# Side-chain substitutions in a nanobody against a DUF1311 domain-containing protein

The starting design is a 118-residue nanobody (VHH) that sits against a helical surface of a DUF1311 domain-containing protein from Bacteroidota, mainly through its CDR3 loop. However plausible, all structures and binding effects described here are computed, not measured. Residues are numbered sequentially along each chain, not by an antibody scheme.

Target sequence: MKKNLLTVLLLLLSVGITQAQTREKAQTQDAETKEAINAFKTVDAELNAVFSKILTQYKSDTEFIKNVKEAQELWLKFRAAEVKAKFPDRTPGTYASGHTICVNDYLTELTVSRIVTLKIWLNGTYEGDICSGSVKIN

Starting design: EVQLQASGGGLVQPGGSLRLSCAASGINIVFYALSWYRQAPGKQREVVATIKDVDNIKYQDSVEGRFTISRDMAKNTVYLQMNSLKPEDTAVYFCNAQYLYRPSAQYWGQGTQVTVSS

Co-folded model of the target and the binder:
Amino acid sequence: MKKNLLTVLLLLLSVGITQAQTREKAQTQDAETKEAINAFKTVDAELNAVFSKILTQYKSDTEFIKNVKEAQELWLKFRAAEVKAKFPDRTPGTYASGHTICVNDYLTELTVSRIVTLKIWLNGTYEGDICSGSVKIN
Amino acid sequence: EVQLQASGGGLVQPGGSLRLSCAASGINIVFYALSWYRQAPGKQREVVATIKDVDNIKYQDSVEGRFTISRDMAKNTVYLQMNSLKPEDTAVYFCNAQYLYRPSAQYWGQGTQVTVSS
């Protein structure tokens, strides 16, 4: 009687601990997912701000403005395609429960790399740079 | 799976030099703040050096001027060059990678022992 009661109590405790650990993991992953989504939104807003600043600073160079707008449109399509290449559509349930985190982290990384490239035009280059092209001389 | 493999520790005399390496796999280190930590026996783990990019490097006061953190993007590896080593630098050294764009993405390497003794 006492051994059977202790065994049942230990089994109930272990089930309760396992359910609490599973719930905590799910809540932590949900918070991490929101974090990853927000990180991408932040860098996407920075991309848009950087691009708008370039358009303002270079507005008198109409050929550059035409070409940089086209480059950005193509790059946005490229970003979407890169995500589909890394995370192709699969049968539902194929990807782990943290998949949205991975997609948003990849979007963030692609976007940060583009921001760095675009900032070349905001930073400018030195006098005598034979590769300056449309980039302003400081 | 993300792995940080720290190496390059050893026994060295005071005034000597060592170079620690931390090779990363499963992440691209360009998107991470990379740090070296150390833990001496009976003490808490403390940050020694952090590199976010070439223009954002920070050192603990006691190692500044003696230690240099650097990275090699082609090898996906972060280094700690330790010069003018002192007995007080004796510790287990750990590398850490903190994702720049969200706080919960962090990884630790295994420790490598550095012993500075006569």

Binder Arg102 forms salt bridges with target Glu32, Glu35 and Asp105. Beside it, Pro103 rests on target Glu35, to which Ser104 hydrogen bonds through both backbone and side chain. Binder Tyr99 lies over target Asp105 and Glu109, binder Tyr101 covers target Thr108 and Val112, and Phe31 of CDR1 leans on target Glu109. Each step mutates the best design so far, termed the parent sequence, and is judged against it.

## Step 1: p.Arg102Phe

By the model's reckoning, the p.Arg102Phe variant is a far weaker binder than the parent sequence. A neutral phenyl ring cannot replace the arginine's salt bridges to target Glu32, Glu35 and Asp105, and the nanobody can no longer be placed reliably. This acidic cluster probably needs a positive partner. Arg102 stays.

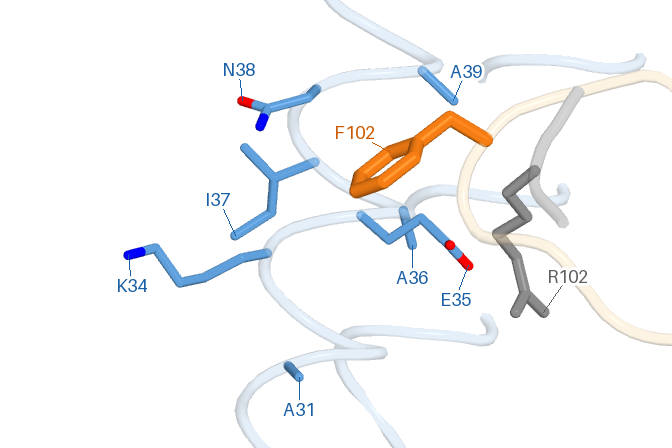
The p.Arg102Phe variant overlaid on the parent pose near target Glu35 and Ala36, with the old side chain gray, the new one orange and target residues blue. These views use one predicted model apiece and draw its polar contacts as dashes; the text follows the consensus of the predictions, so the two can differ.

## Step 2: p.Tyr99Phe

The p.Tyr99Phe variant is expected to bind more strongly than the parent sequence. Removing the hydroxyl costs hydrogen bonds to target Glu109 and the Asp105 backbone, but the ring still lies against both residues and now meets Thr108 too. Those bonds may not have repaid the cost of stripping water from the hydroxyl. The mutation is carried forward.

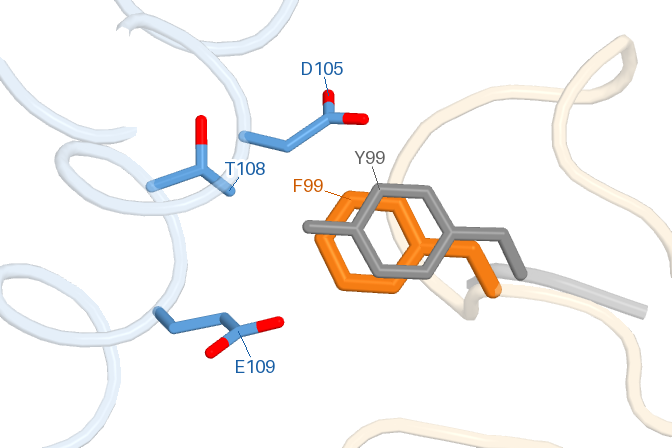
The p.Tyr99Phe mutation beside target Asp105, Thr108 and Glu109.

## Step 3: p.Tyr101Phe

The p.Tyr101Phe variant is predicted to keep roughly the affinity of the parent sequence. Either ring covers target Thr108 and Val112, suggesting that the hydroxyl adds little on this largely nonpolar patch. Tyr101 is retained.

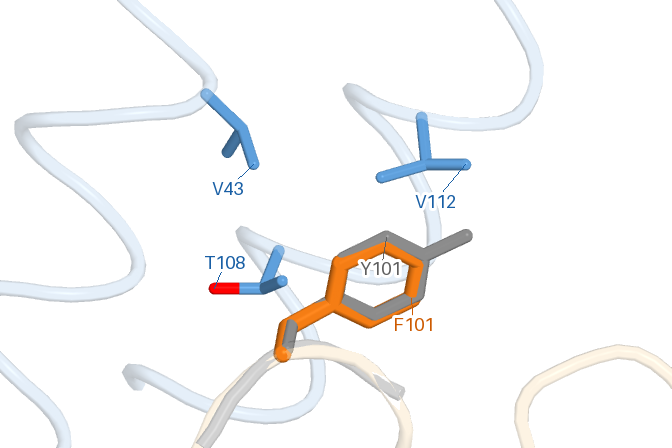
The p.Tyr101Phe mutation beside target Val43, Thr108 and Val112.

## Step 4: p.Phe31Tyr, p.Lys52Arg and p.Ala105Lys

If p.Phe31Tyr, p.Lys52Arg and p.Ala105Lys go ahead, the parent sequence is predicted to be outperformed by a wide margin. Binder Tyr31 keeps the contact with target Glu109, extends to Val112 and hydrogen bonds to Ser113. In CDR3, where Ala105 only grazed target Glu35, Lys105 forms a salt bridge with target Asp105. Position 52, in CDR2, has no lasting contact before or after.

The interface also adjusts elsewhere: binder Asp53 pairs with target Lys119, binder Leu100 settles on target Val112, and binder Tyr101 leaves target Thr108 and Val112 for Ala39. The new polar contacts plausibly help, although no single mutation can be credited. All three are carried forward.

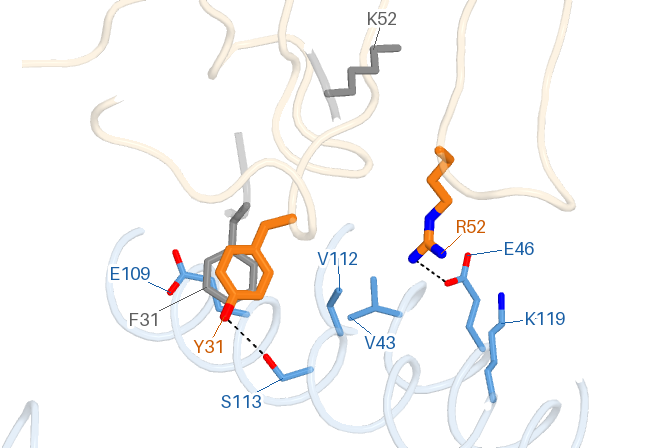
The p.Phe31Tyr and p.Lys52Arg mutations, with target residues including Glu109, Val112, Ser113 and Lys119.

## Step 5: p.Tyr101Ala

For p.Tyr101Ala, computed binding is much lower. In the parent sequence, Tyr101 now spans target Ala39, Thr42, Val43 and Glu46, hydrogen bonding to the last. A methyl group cannot cover this stretch, and no dependable binding mode emerges. Lost packing may contribute, though one substitution cannot establish that a ring is required. The parent sequence stands.

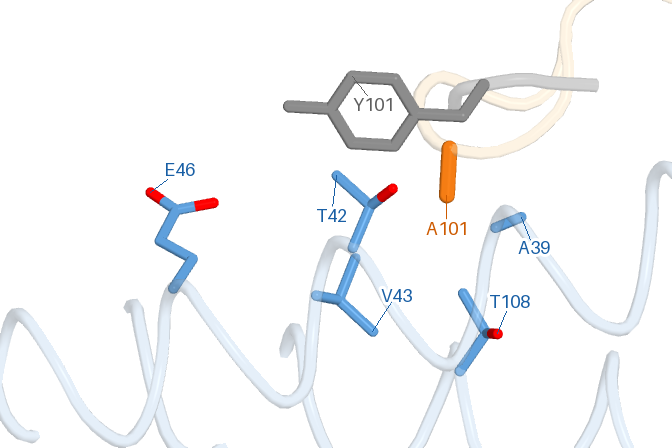
The p.Tyr101Ala mutation near target Ala39, Thr42, Val43 and Glu46.

## Step 6: p.Tyr31Phe, p.Arg52Ser and p.Arg102Trp

Predicted affinity after p.Tyr31Phe, p.Arg52Ser and p.Arg102Trp is sharply reduced, and the nanobody's placement becomes uncertain. Phe31 lacks the hydroxyl that bonded to target Ser113, while Ser52 replaces a residue with no stable contact. Trp102 brings a bulky, uncharged indole where arginine paired with target Glu32, Glu35 and Asp105. Losing that charge is a likely cause, given step 1, but is not isolated here. None is kept.

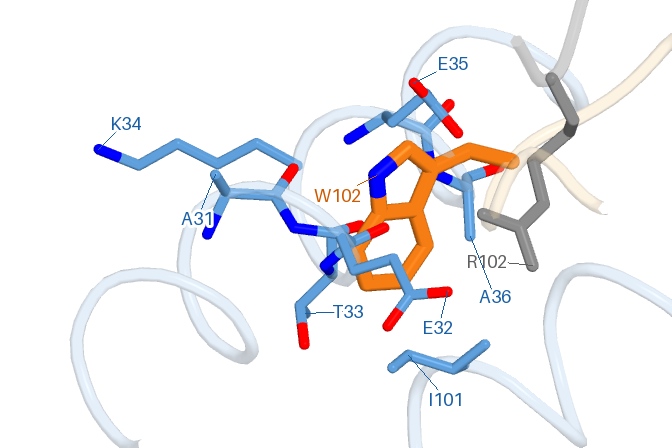
The p.Arg102Trp mutation overlaid on the parent pose near target Glu32, Glu35, Ala36 and Ile101.

## Step 7: p.Arg52His, p.Leu100Tyr and p.Tyr101Phe

As modelled, the variant with p.Arg52His, p.Leu100Tyr and p.Tyr101Phe is a far weaker binder than the parent sequence. His52, like the arginine, has no persistent partner, and Tyr100 rests on target Val112 as leucine did. Phe101 holds target Ala39, Thr42 and Val43 but loses Glu46. These modest changes do not explain so large a drop. The variant is set aside.

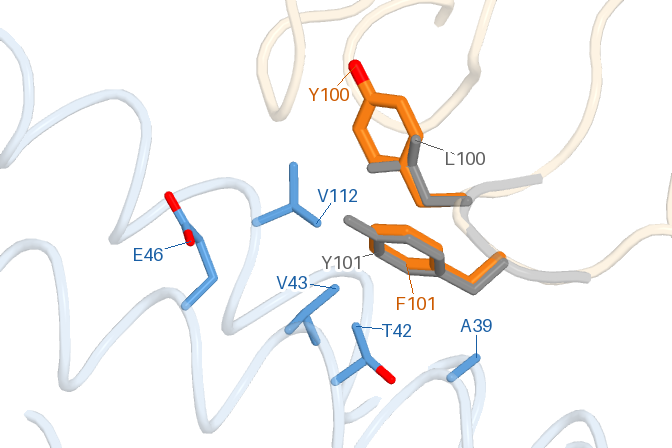
The p.Tyr101Phe and p.Leu100Tyr mutations with target Ala39, Thr42, Val43, Glu46 and Val112.

## Step 8: p.Tyr101Phe

In the current background, p.Tyr101Phe is expected to give binding on par with the parent sequence. The ring stays on target Ala39, Thr42 and Val43, so the lost packing and hydrogen bond with Glu46 appear dispensable. The loss in step 7 therefore probably involves binder His52, Tyr100 or the combination of mutations. Tyr101 remains.

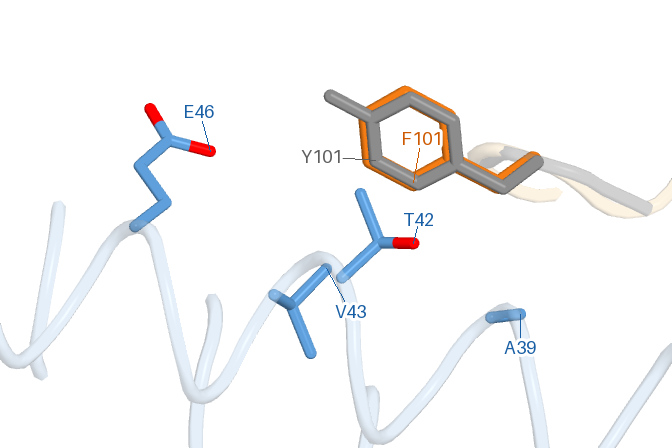
The p.Tyr101Phe mutation beside target Ala39, Thr42, Val43 and Glu46.

## Step 9: p.Phe99Ala, p.Tyr101His and p.Lys105Asn

The variant with p.Phe99Ala, p.Tyr101His and p.Lys105Asn is predicted to lose much of its affinity. Ala99 removes the ring from target Asp105, Thr108 and Glu109, His101 offers a smaller, more polar ring to the patch around target Val43, and neutral Asn105 cannot form a salt bridge with target Asp105. No trustworthy complex results, and the three effects cannot be separated. All are discarded.

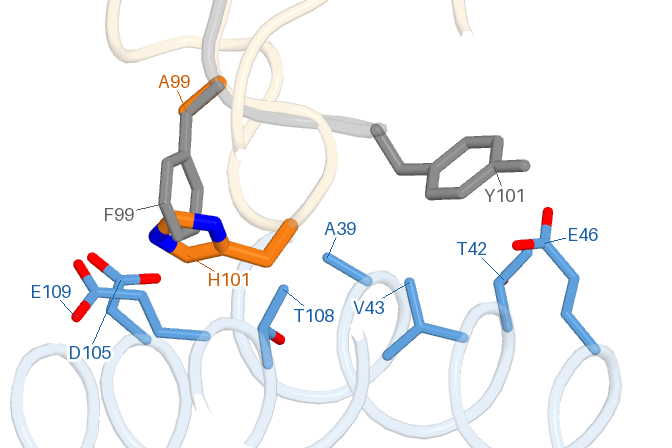
The p.Tyr101His and p.Phe99Ala mutations overlaid on the parent pose near target Ala39, Val43, Asp105 and Glu109.

## Step 10: p.Tyr31Ser and p.Ser104Pro

If p.Tyr31Ser and p.Ser104Pro go ahead, the parent sequence remains by far the better predicted binder. Ser31 only brushes target Glu109 and Val112 and lacks the bond to Ser113. Pro104, with neither an amide hydrogen nor a hydroxyl, loses both hydrogen bonds to target Glu35 and scarcely reaches Glu32.

The nanobody shifts, bringing its Tyr32 onto target Glu109 and its Tyr101 from target Ala39 to Thr108. Binder Asp53 and Leu100 part from target Lys119 and Val112, respectively. Either mutation could drive this movement, and neither is kept.

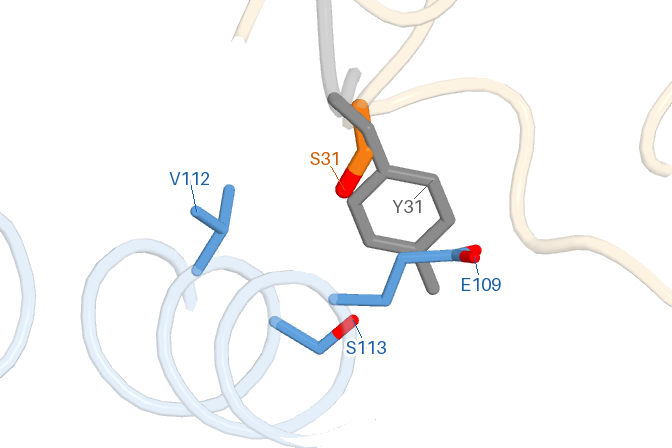
The p.Tyr31Ser mutation beside target Glu109, Val112 and Ser113.

## Step 11: p.Val30Leu and p.Val54Glu

For p.Val30Leu with p.Val54Glu, computed binding is higher. In CDR1, the longer Leu30 skims target Ser113 as well as the Val112 and Val116 that valine lightly touched. Position 54, in CDR2, has no consistent contact as either residue. Such marginal contacts leave the gain unexplained. Both mutations are carried forward.

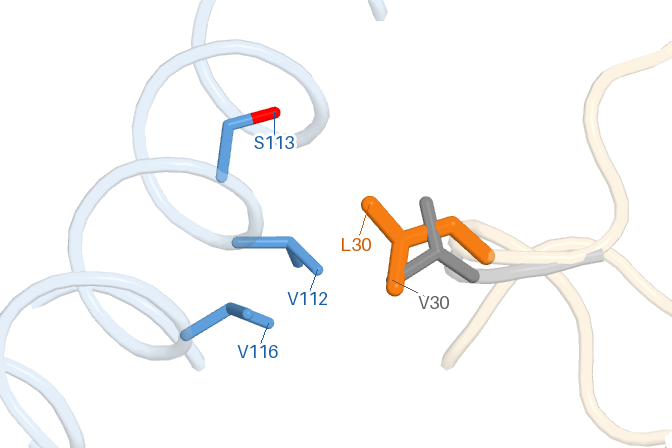
The p.Val30Leu mutation beside target Val112, Ser113 and Val116.

## Step 12: p.Leu100Ala and p.Tyr101Lys

Predicted affinity after p.Leu100Ala and p.Tyr101Lys is reduced. Binder Leu100 by now only grazes target Ala39 and Val112, and alanine is similarly peripheral. Lys101 lies along target Ala39 and Thr42 but gives up Val43 and Glu46, forming no salt bridge despite its charge. Poorer nonpolar coverage at either position may be responsible. The parent sequence is unchanged.

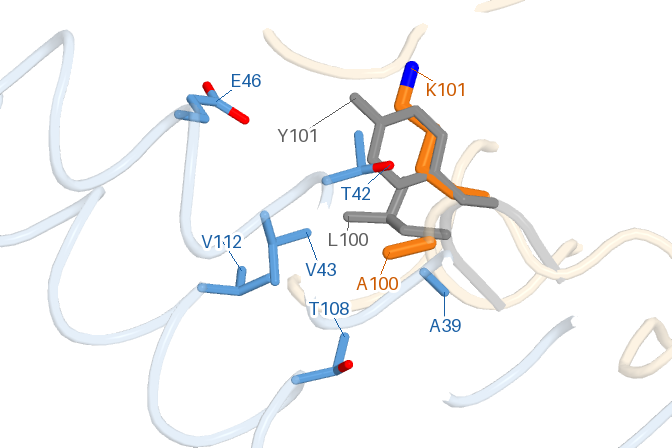
The p.Tyr101Lys and p.Leu100Ala mutations with target Ala39, Thr42, Val43, Glu46, Thr108 and Val112.

## Step 13: p.Tyr31Phe, p.Tyr101Phe and p.Ser104Asp

By the model's reckoning, p.Tyr31Phe, p.Tyr101Phe and p.Ser104Asp together give a far weaker binder, with no well-defined placement. The phenylalanines lack the hydroxyls that bonded to target Ser113 and Glu46, the latter loss being tolerated in step 8. Asp104 puts a negative charge where serine met target Glu32 and Glu35, so repulsion is a reasonable but unproven explanation. None is retained.

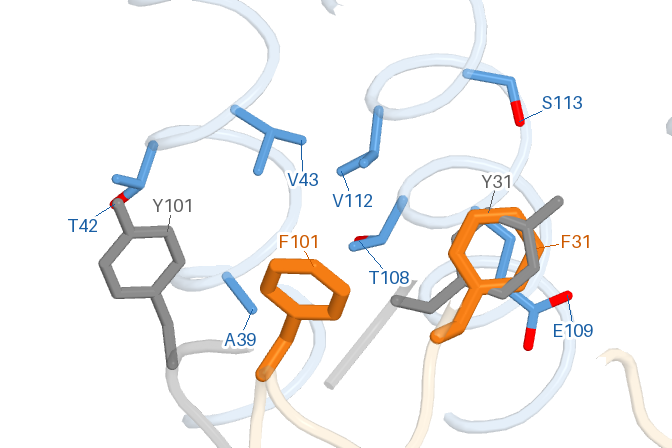
The p.Tyr101Phe and p.Tyr31Phe mutations with target residues including Ala39, Val43, Glu109 and Ser113.

## Step 14: p.Tyr31Phe, p.Arg52Pro and p.Tyr101Gly

The variant with p.Tyr31Phe, p.Arg52Pro and p.Tyr101Gly is expected to bind about as well as the parent sequence. Phe31 stays on target Glu109 and Val112 without the Ser113 bond, and position 52 still has no regular contact. Gly101 surrenders the ring's packing and hydrogen bond, merely brushing target Glu35 and Ala39.

The contacts do not explain why this is tolerated when alanine was not. Glycine's backbone freedom or the accompanying mutations might compensate. The parent sequence is kept.

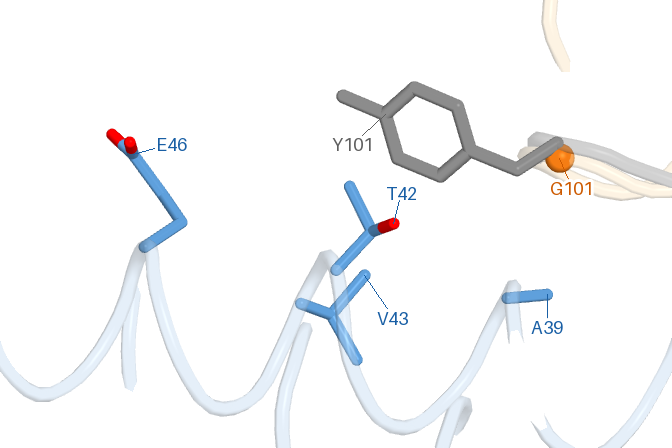
The p.Tyr101Gly mutation beside target Ala39, Thr42, Val43 and Glu46.

## Step 15: p.Tyr31Phe, p.Glu54Val and p.Lys105Leu

The variant with p.Tyr31Phe, p.Glu54Val and p.Lys105Leu is predicted to lose a great deal of affinity. Phe31 again lacks the bond to target Ser113, position 54 remains without a stable partner, and Leu105 trades the salt bridge with target Asp105 for a glancing contact. Binder Phe99 also loses target Asp105, binder Tyr101 moves from target Ala39 and Thr42 back to Thr108 and Val112, and binder Arg102 gains packing on target Glu32.

Since Phe31 was tolerated in step 14, the missing salt bridge is a likely cause, although Val54 also reverses part of step 11. The variant is dropped.

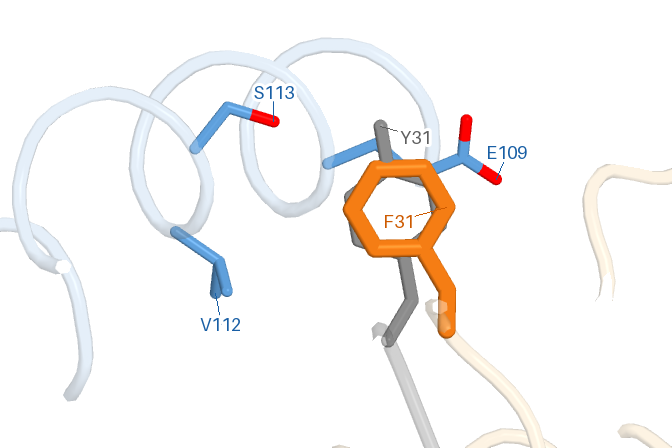
The p.Tyr31Phe mutation beside target Glu109, Val112 and Ser113.

## Step 16: p.Tyr31Phe and p.Phe99Trp

If p.Tyr31Phe and p.Phe99Trp go ahead, the parent sequence is predicted to be much the better binder. Trp99 covers target Asp105, Thr108 and Glu109 as phenylalanine did, but binder position 31 loses its hold on target Glu109, Val112 and Ser113. Binder Tyr101 leaves target Ala39, Thr42 and Val43 for Thr108 and Val112. The larger indole may displace its neighbours, though it is not tested alone. Neither mutation is adopted.

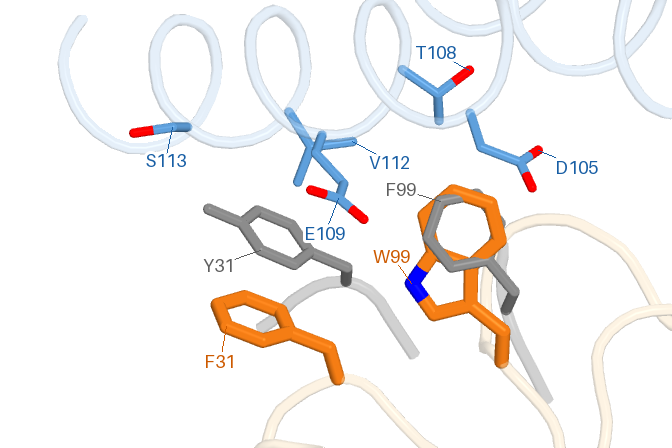
The p.Phe99Trp and p.Tyr31Phe mutations with target Asp105, Thr108, Glu109, Val112 and Ser113.

## The resulting design and the target's preferences

The best design is that of step 11, combining p.Val30Leu, p.Phe31Tyr, p.Lys52Arg, p.Val54Glu, p.Tyr99Phe and p.Ala105Lys. It is predicted to bind far better than the starting design, through a confidently modelled interface.

Final design: EVQLQASGGGLVQPGGSLRLSCAASGINILYYALSWYRQAPGKQREVVATIRDEDNIKYQDSVEGRFTISRDMAKNTVYLQMNSLKPEDTAVYFCNAQFLYRPSKQYWGQGTQVTVSS

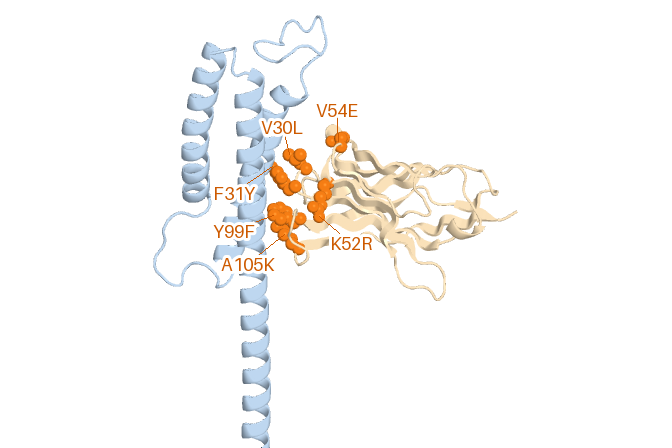
The final complex, with the target pale blue, the binder pale orange and side chains that differ from the start as orange spheres.

The predictions favor a binder that meets the target's acidic residues with positive charge: Arg102 for target Glu32, Glu35 and Asp105, and Lys105 for target Asp105. Between them, binder Pro103 packs against target Glu35 and a small, neutral Ser104 hydrogen bonds to it. Aromatic rings carry most of the remaining interface, with binder Phe99 over target Asp105, Thr108 and Glu109, and binder Tyr31 against target Glu109, Val112 and Ser113. Binder position 101 accepts tyrosine or phenylalanine, and even glycine in one combination. Leu30 and Glu54 are favored as a pair, for unclear reasons.

The predictions disfavor a neutral aromatic at binder position 102, alanine at 101 and the extra hydroxyl at 99. With less certainty, because these came in combinations, they also argue against an uncharged residue at 105, proline or aspartate at 104, alanine or tryptophan at 99, tyrosine or alanine at 100, lysine or histidine at 101, and serine at 31.